Interviewer: How does a binder grip a small surface where exposed leucines sit among charged and polar groups? That is the problem posed by this site on a bacterial ribosome-associated protein.

The target sequence is: MEKIIELKDEFIRLDQALKRGDLVQSGGHAKLLIQEGQVLVNGEVEYRRGKKLLAGDRISLNGQELLIK

The starting 85-residue minibinder is: SREEEREIERLARRAAEVFRRSGAEEAARRAYEDILRYARRRRLSRREAKRFAVRLFLRAAQLIRDPEGRQRANDVFAEWLDRLQ

Here is the predicted structure of the unmutated complex.
């Protein structure tokens, strides 16, 4: 359903969050999915793999969600 | 479109076959050449060609059943995508 990603620093990159949440197989897989427009951040399509995610951000991919805390 | 989807499937199957015989770099290079040829023939914009390439690369990787091979393919394909800039 929804997975929680705990921040260790001030932010986590979008591609790293997807990997941390096991939603992608690798950094390259994340990049392709992000650039195809399959990844939503707070309800909007995000095309930048290096988008900095902060506490409270929600990420959606293929019906799976991550919440950053 | 349906015709674009058929072309993506055809070229993705070709790339996956090249992967099985010659590895990820050769598969990416062949797919890149096919992408450029298709984009020129259909007069695709850079954005359209990049979207076509991403869809082709994702589908080609899906056709590679070996999980480790699929990961390598995705990584190499992602690097080659940058050459379309």
């Amino acid at each position: 359903m929804e997975k929680i990603i705990e921040l260790k620093d001030e932010f986590i990159r979008l591609d790293q969050a997807l990997k941390r949440g096991d939603l992608v197989q690798s950094g390259g897989h994340a990049k392709l999915l992000i650039q195809e427009g399959q990844v939503l951040v707070n309800g909007e399509v995000e095309y930048r793999r290096g988008k900095k995610l902060l506490a409270g951000d929600r990420i959606s991919l293929n019906g799976q969600e991550l919440l950053i805390k | 479109s349906r015709e674009e989807e058929r072309e993506i499937e055809r070229l993705a199957r070709r790339a996956a076959e090249v992967f099985r015989r010659s590895g990820a770099e050769e598969a990416a290079r062949r797919a890149y050449e096919d992408i450029l040829r298709y984009a020129r023939r259909r007069r695709l914009s850079r954005r359209e060609a990049k979207r076509f390439a991403v869809r082709l690369f994702l589908r080609a990787a899906q056709l590679i059943r070996d999980p480790e091979g699929r990961q390598r393919a995705n990584d190499v394909f992602a690097e080659w995508l940058d050459r379309l800039q």

Designer: All structures and outcomes here come from computation, not measurement. Each trial mutates the incumbent, the best binder so far, and is ranked against it. The starting binder meets the target through its third and fourth helices.

Interviewer: Do R55->M, L58->K and D75->M together weaken the interaction?

Designer: Yes, it is predicted to weaken greatly, with no reliable binding arrangement. In the incumbent, R55 lies against target E36, L58 against target L32, L33 and E36, and D75 hydrogen-bonds to target S26 and the G28 backbone. Putting charge beside leucines and removing hydrogen bonds could both hurt, but their effects are not separated.

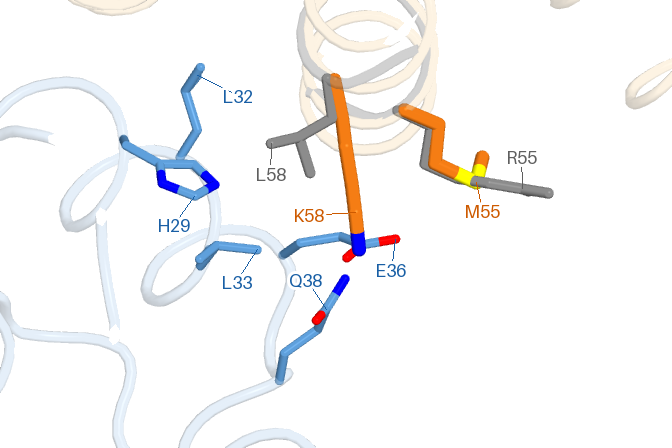
L58->K and R55->M, overlaid on the earlier pose near target H29, L32, L33 and E36, with old side chains gray, new ones orange and target residues blue. The close-ups each come from a single predicted structure, whose polar contacts are dashed; the description keeps to bonds found in a majority of the models.

Interviewer: Suppose E48->R were present. Would this be a poorer binder?

Designer: No, it is predicted to be about as good. Neither side chain at this third-helix position keeps contact with the target, which may explain why reversing the charge matters little.

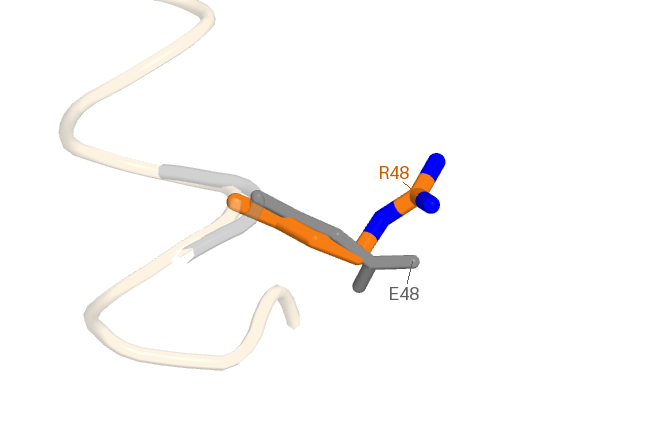
E48->R, with no target residue close enough to draw.

Interviewer: Which way does L81->F shift affinity?

Designer: Neither way; predicted affinity is essentially unchanged. On the fourth helix, leucine grazes target L32 and Q35, whereas phenylalanine rests against them. However, binder F57 loses target L32 and binder A78 loses target K31, perhaps cancelling the gain. The starting design stays.

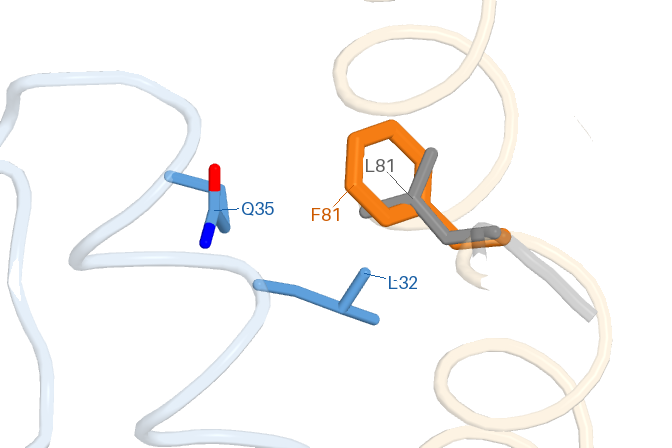
L81->F beside target L32 and Q35.

Interviewer: Does Q71->R weaken the interaction?

Designer: No, the modelled interaction tightens. Glutamine on the fourth helix touches target S26, while arginine reaches Q25 as well. Its long, polar side chain plausibly suits this target loop. R71 is carried forward.

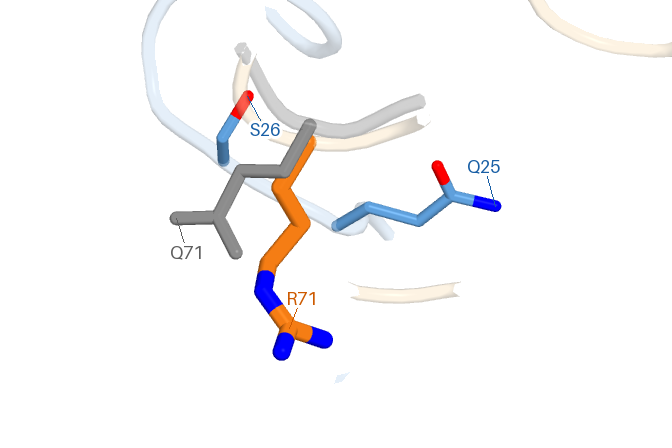
Q71->R beside target Q25 and S26.

Interviewer: With A78->E, would the binder be poorer?

Designer: Yes, far poorer in the prediction, which cannot place it confidently. Binder A78, on the fourth helix, nestles against target G28, K31 and L32, and its backbone hydrogen-bonds to K31. That spot probably lacks room for a larger, charged side chain.

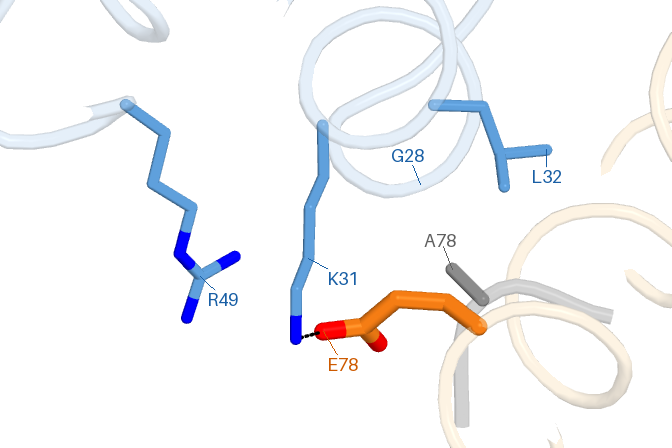
A78->E near target G28, K31, L32 and R49.

Interviewer: Predict how R71->E, D75->A and F77->D shift affinity.

Designer: Sharply downward, by computation, with no dependable pose. The mutations replace the arginine against target Q25 and S26, remove the aspartate's hydrogen-bonding group, and put an acid where phenylalanine skims target L32. Any could contribute.

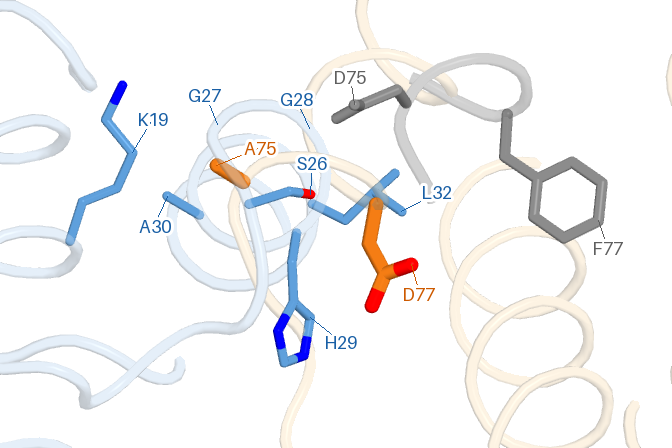
D75->A and F77->D, overlaid on the earlier pose near target S26, G28, H29 and L32.

Interviewer: Do V54->R, R70->N and R71->N weaken the interaction?

Designer: Yes, the predicted loss is large, and the docking becomes uncertain. Binder V54, on the third helix, meets target L32 and E36, while both arginines touch target Q25. Crowding at 54 or lost reach toward the loop might be responsible.

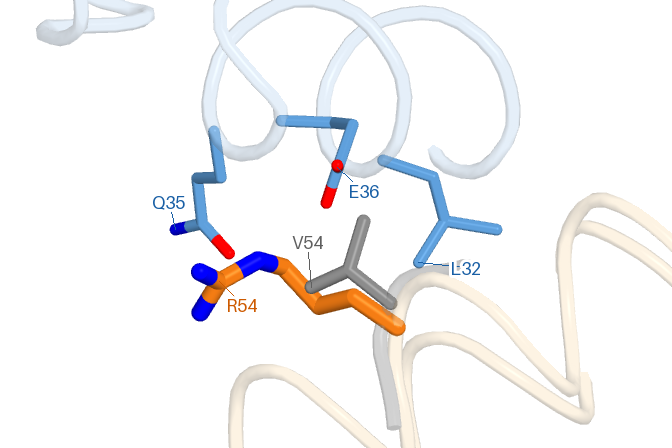
V54->R near target L32, Q35 and E36.

Interviewer: Suppose R55->S, R71->T and N74->K were present. A poorer binder?

Designer: Yes, a much poorer one is expected, with no convincing placement. The arginines that reach target E36 and the loop are shortened. Binder N74, on the fourth helix, hydrogen-bonds to target Q25 and touches H29, and lysine may fit there badly. No single mutation can be blamed.

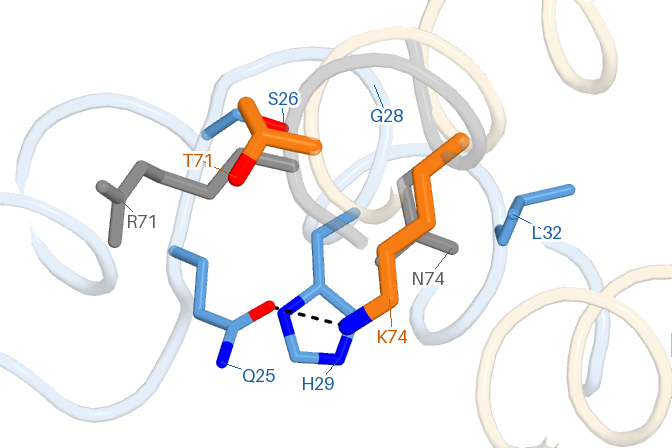
N74->K and R71->T near target Q25, S26 and H29.

Interviewer: Where do L58->P, F77->S and A78->G move affinity?

Designer: Steeply downward in the model, which settles on no trustworthy complex. All three original residues lie near target L32, so the mutations alter its nonpolar covering. Proline and glycine also tend to destabilize helices, so the binder's own structure may suffer.

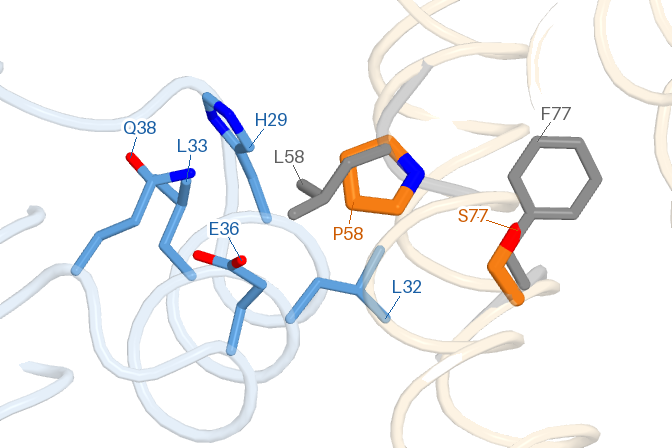
L58->P and F77->S, overlaid on the earlier pose near target H29, L32, L33 and E36.

Interviewer: Does R55->G weaken the interaction?

Designer: Yes, it weakens the predicted interaction. Arginine on the third helix lies against target E36, which glycine hardly reaches. The cost could reflect lost packing, lost charge attraction or a more flexible helix.

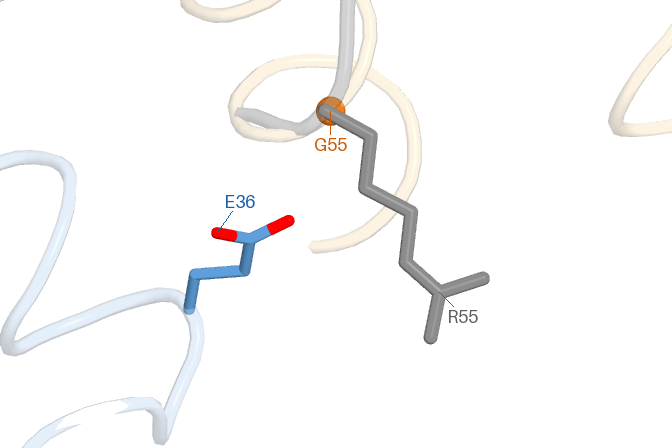
R55->G beside target E36.

Interviewer: Would F77->W make a poorer binder?

Designer: Yes, a far poorer one, as modelled. Phenylalanine on the fourth helix only brushes target L32, and tryptophan makes no lasting target contact. That small difference does not explain so large a drop.

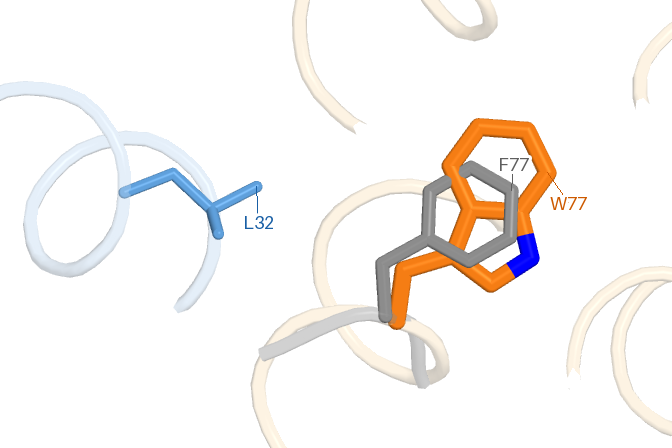
F77->W near target L32.

Interviewer: In which direction does N74->I shift affinity?

Designer: Downward; predicted affinity falls a long way. Isoleucine touches target G28 and H29 but cannot make asparagine's hydrogen bond to Q25. Binder F57, R70 and A78 also lose their packing against target L32, Q25 and K31, respectively. A branched, purely nonpolar side chain seems to unsettle the surrounding fit.

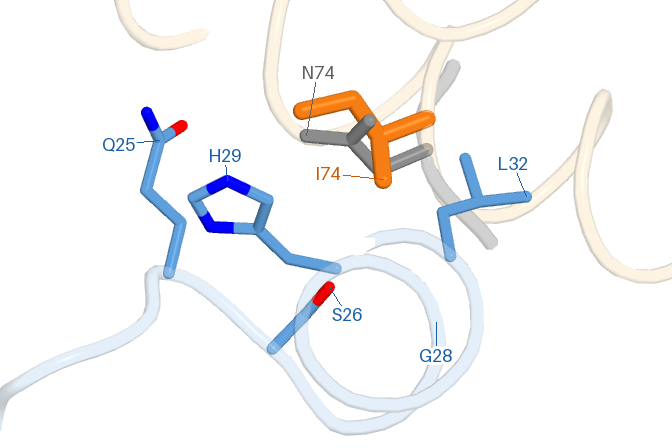
N74->I near target Q25, G28 and H29.

Interviewer: Does K50->Q weaken the interaction?

Designer: No, the computed interaction is essentially unaffected. Lysine on the third helix scarcely meets target Q35, and glutamine has no persistent contact, so there is apparently little to lose. The incumbent still carries only Q71->R.

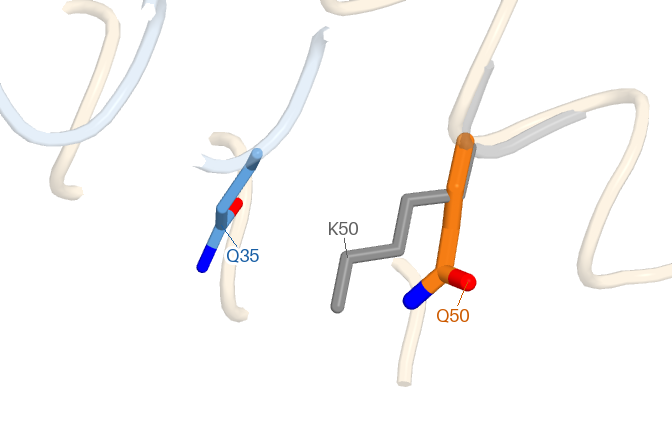
K50->Q near target Q35.

Interviewer: Suppose R71->Q, N74->Y and Q85->D were present. Would the binder be poorer?

Designer: No, it is predicted to be better, and all three mutations enter the incumbent. Tyrosine lies against target Q25 and H29 and hydrogen-bonds to H29, whereas asparagine bonds to Q25. Binder Q71 keeps target Q25 but loses S26, and the binder's terminal position 85 has no stable contact either way. A broad ring with a polar tip is a plausible source of the gain, but this trial does not isolate it.

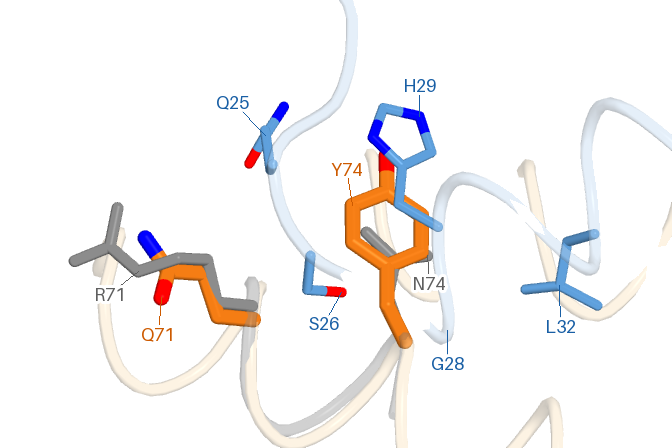
N74->Y and R71->Q near target Q25, S26 and H29.

Interviewer: Predict the affinity shift for V54->F, Y74->H and D75->N.

Designer: Far downward, the prediction says, leaving the binder's placement unresolved. Phenylalanine may crowd target L32, Q35 and E36, where valine fits. Histidine has less reach than tyrosine, and asparagine swaps one of aspartate's acceptor oxygens for a donor group. Their separate costs are unknown.

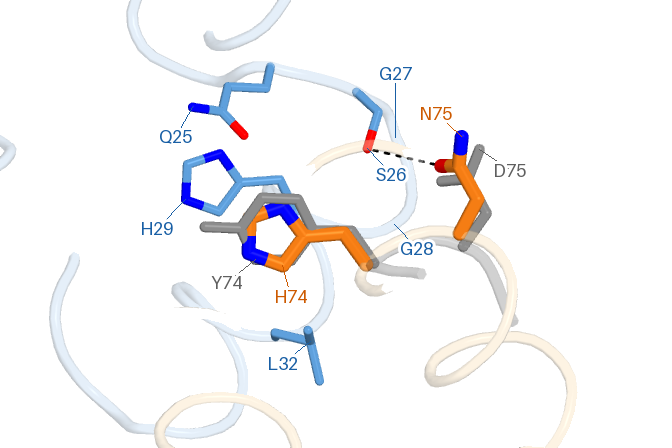
Y74->H and D75->N near target Q25, S26, G28 and H29.

Interviewer: Does L58->V weaken the interaction?

Designer: Yes, severely, according to the model. Leucine on the third helix spans target L32, L33 and E36, while valine reaches only L32. Binder Y74 gains contact with target L32 without making up the loss. Nonpolar character alone appears insufficient without leucine's length.

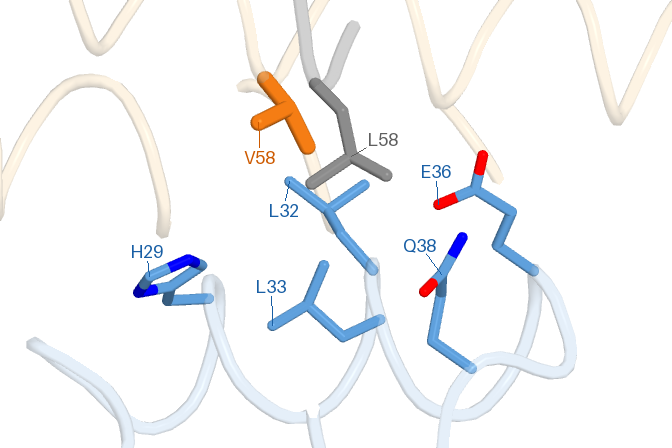
L58->V near target L32, L33 and E36.

Interviewer: Suppose Q71->R returned, now alongside Y74 and D85. A poorer binder?

Designer: No, a better one is predicted, and it becomes the incumbent. Both side chains touch target Q25, so the contacts do not explain the gain. Still, arginine outranks glutamine here in two different backgrounds.

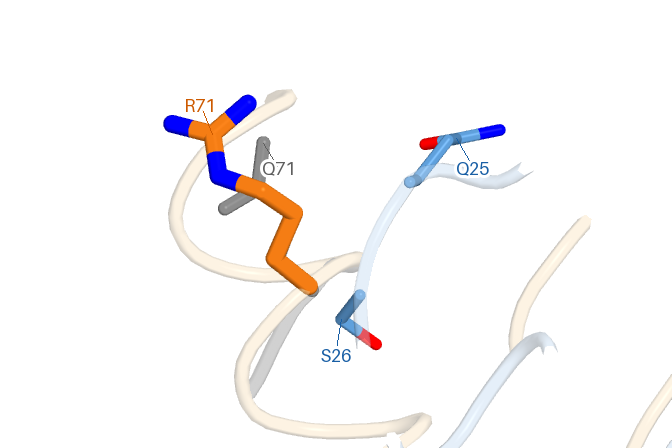
Q71->R near target Q25 and S26.

Interviewer: Which way does D75->I move affinity?

Designer: Downward; expected affinity drops greatly, and no credible pose emerges. Isoleucine cannot reproduce the hydrogen bonds from this fourth-helix aspartate to target S26 and the G28 backbone. With only one mutation present, this points to D75 as an anchor.

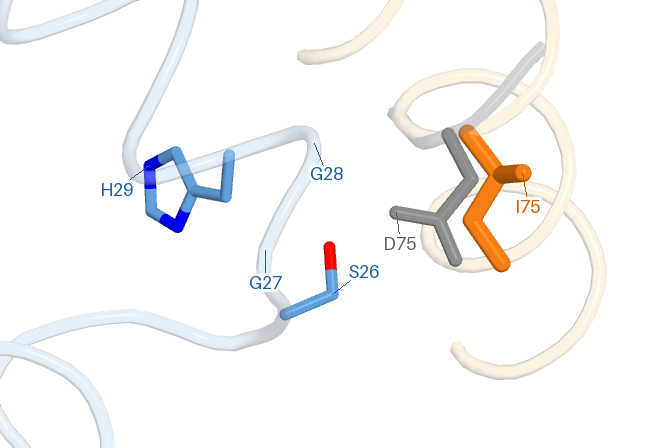
D75->I near target S26, G27, G28 and H29.

Interviewer: Which design ranks highest overall?

Designer: The one carrying Q71->R, N74->Y and Q85->D. It ranks far above the start, and its interface is confidently predicted.

Its sequence is: SREEEREIERLARRAAEVFRRSGAEEAARRAYEDILRYARRRRLSRREAKRFAVRLFLRAAQLIRDPEGRRRAYDVFAEWLDRLD

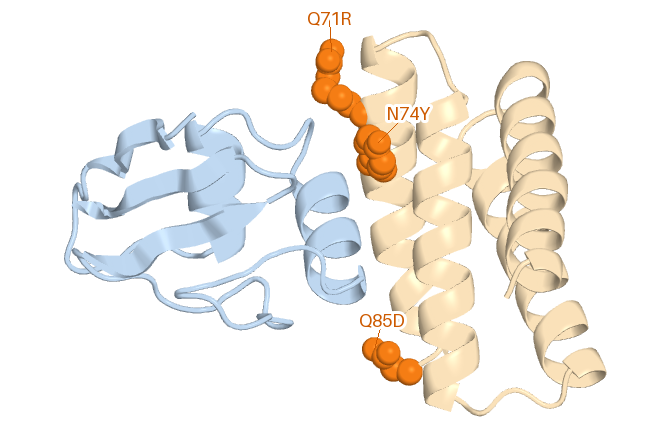
The whole final complex, with the target pale blue, the binder pale orange and side chains that differ from the start as orange spheres.

Interviewer: What does this target want from a binder?

Designer: The predictions favor a fitted nonpolar patch bordered by polar contacts. Binder V54, F57 and L58 cover target L32, with leucine's length at 58 extending the patch to target L33 and E36. Small A78 sits against target G28 and K31, D75 hydrogen-bonds to target S26 and the G28 backbone, and D82 forms a salt bridge with target K31, although no trial tests F57 or D82. Toward target Q25 and H29, the favored design offers arginines at 70 and 71 and a tyrosine at 74 that both packs and hydrogen-bonds.

Binder positions 48, 50 and 81 tolerate the mutations tried. The predictions argue against glycine at 55, valine at 58, isoleucine at 74 or 75, tryptophan at 77 and glutamate in the close quarters at 78.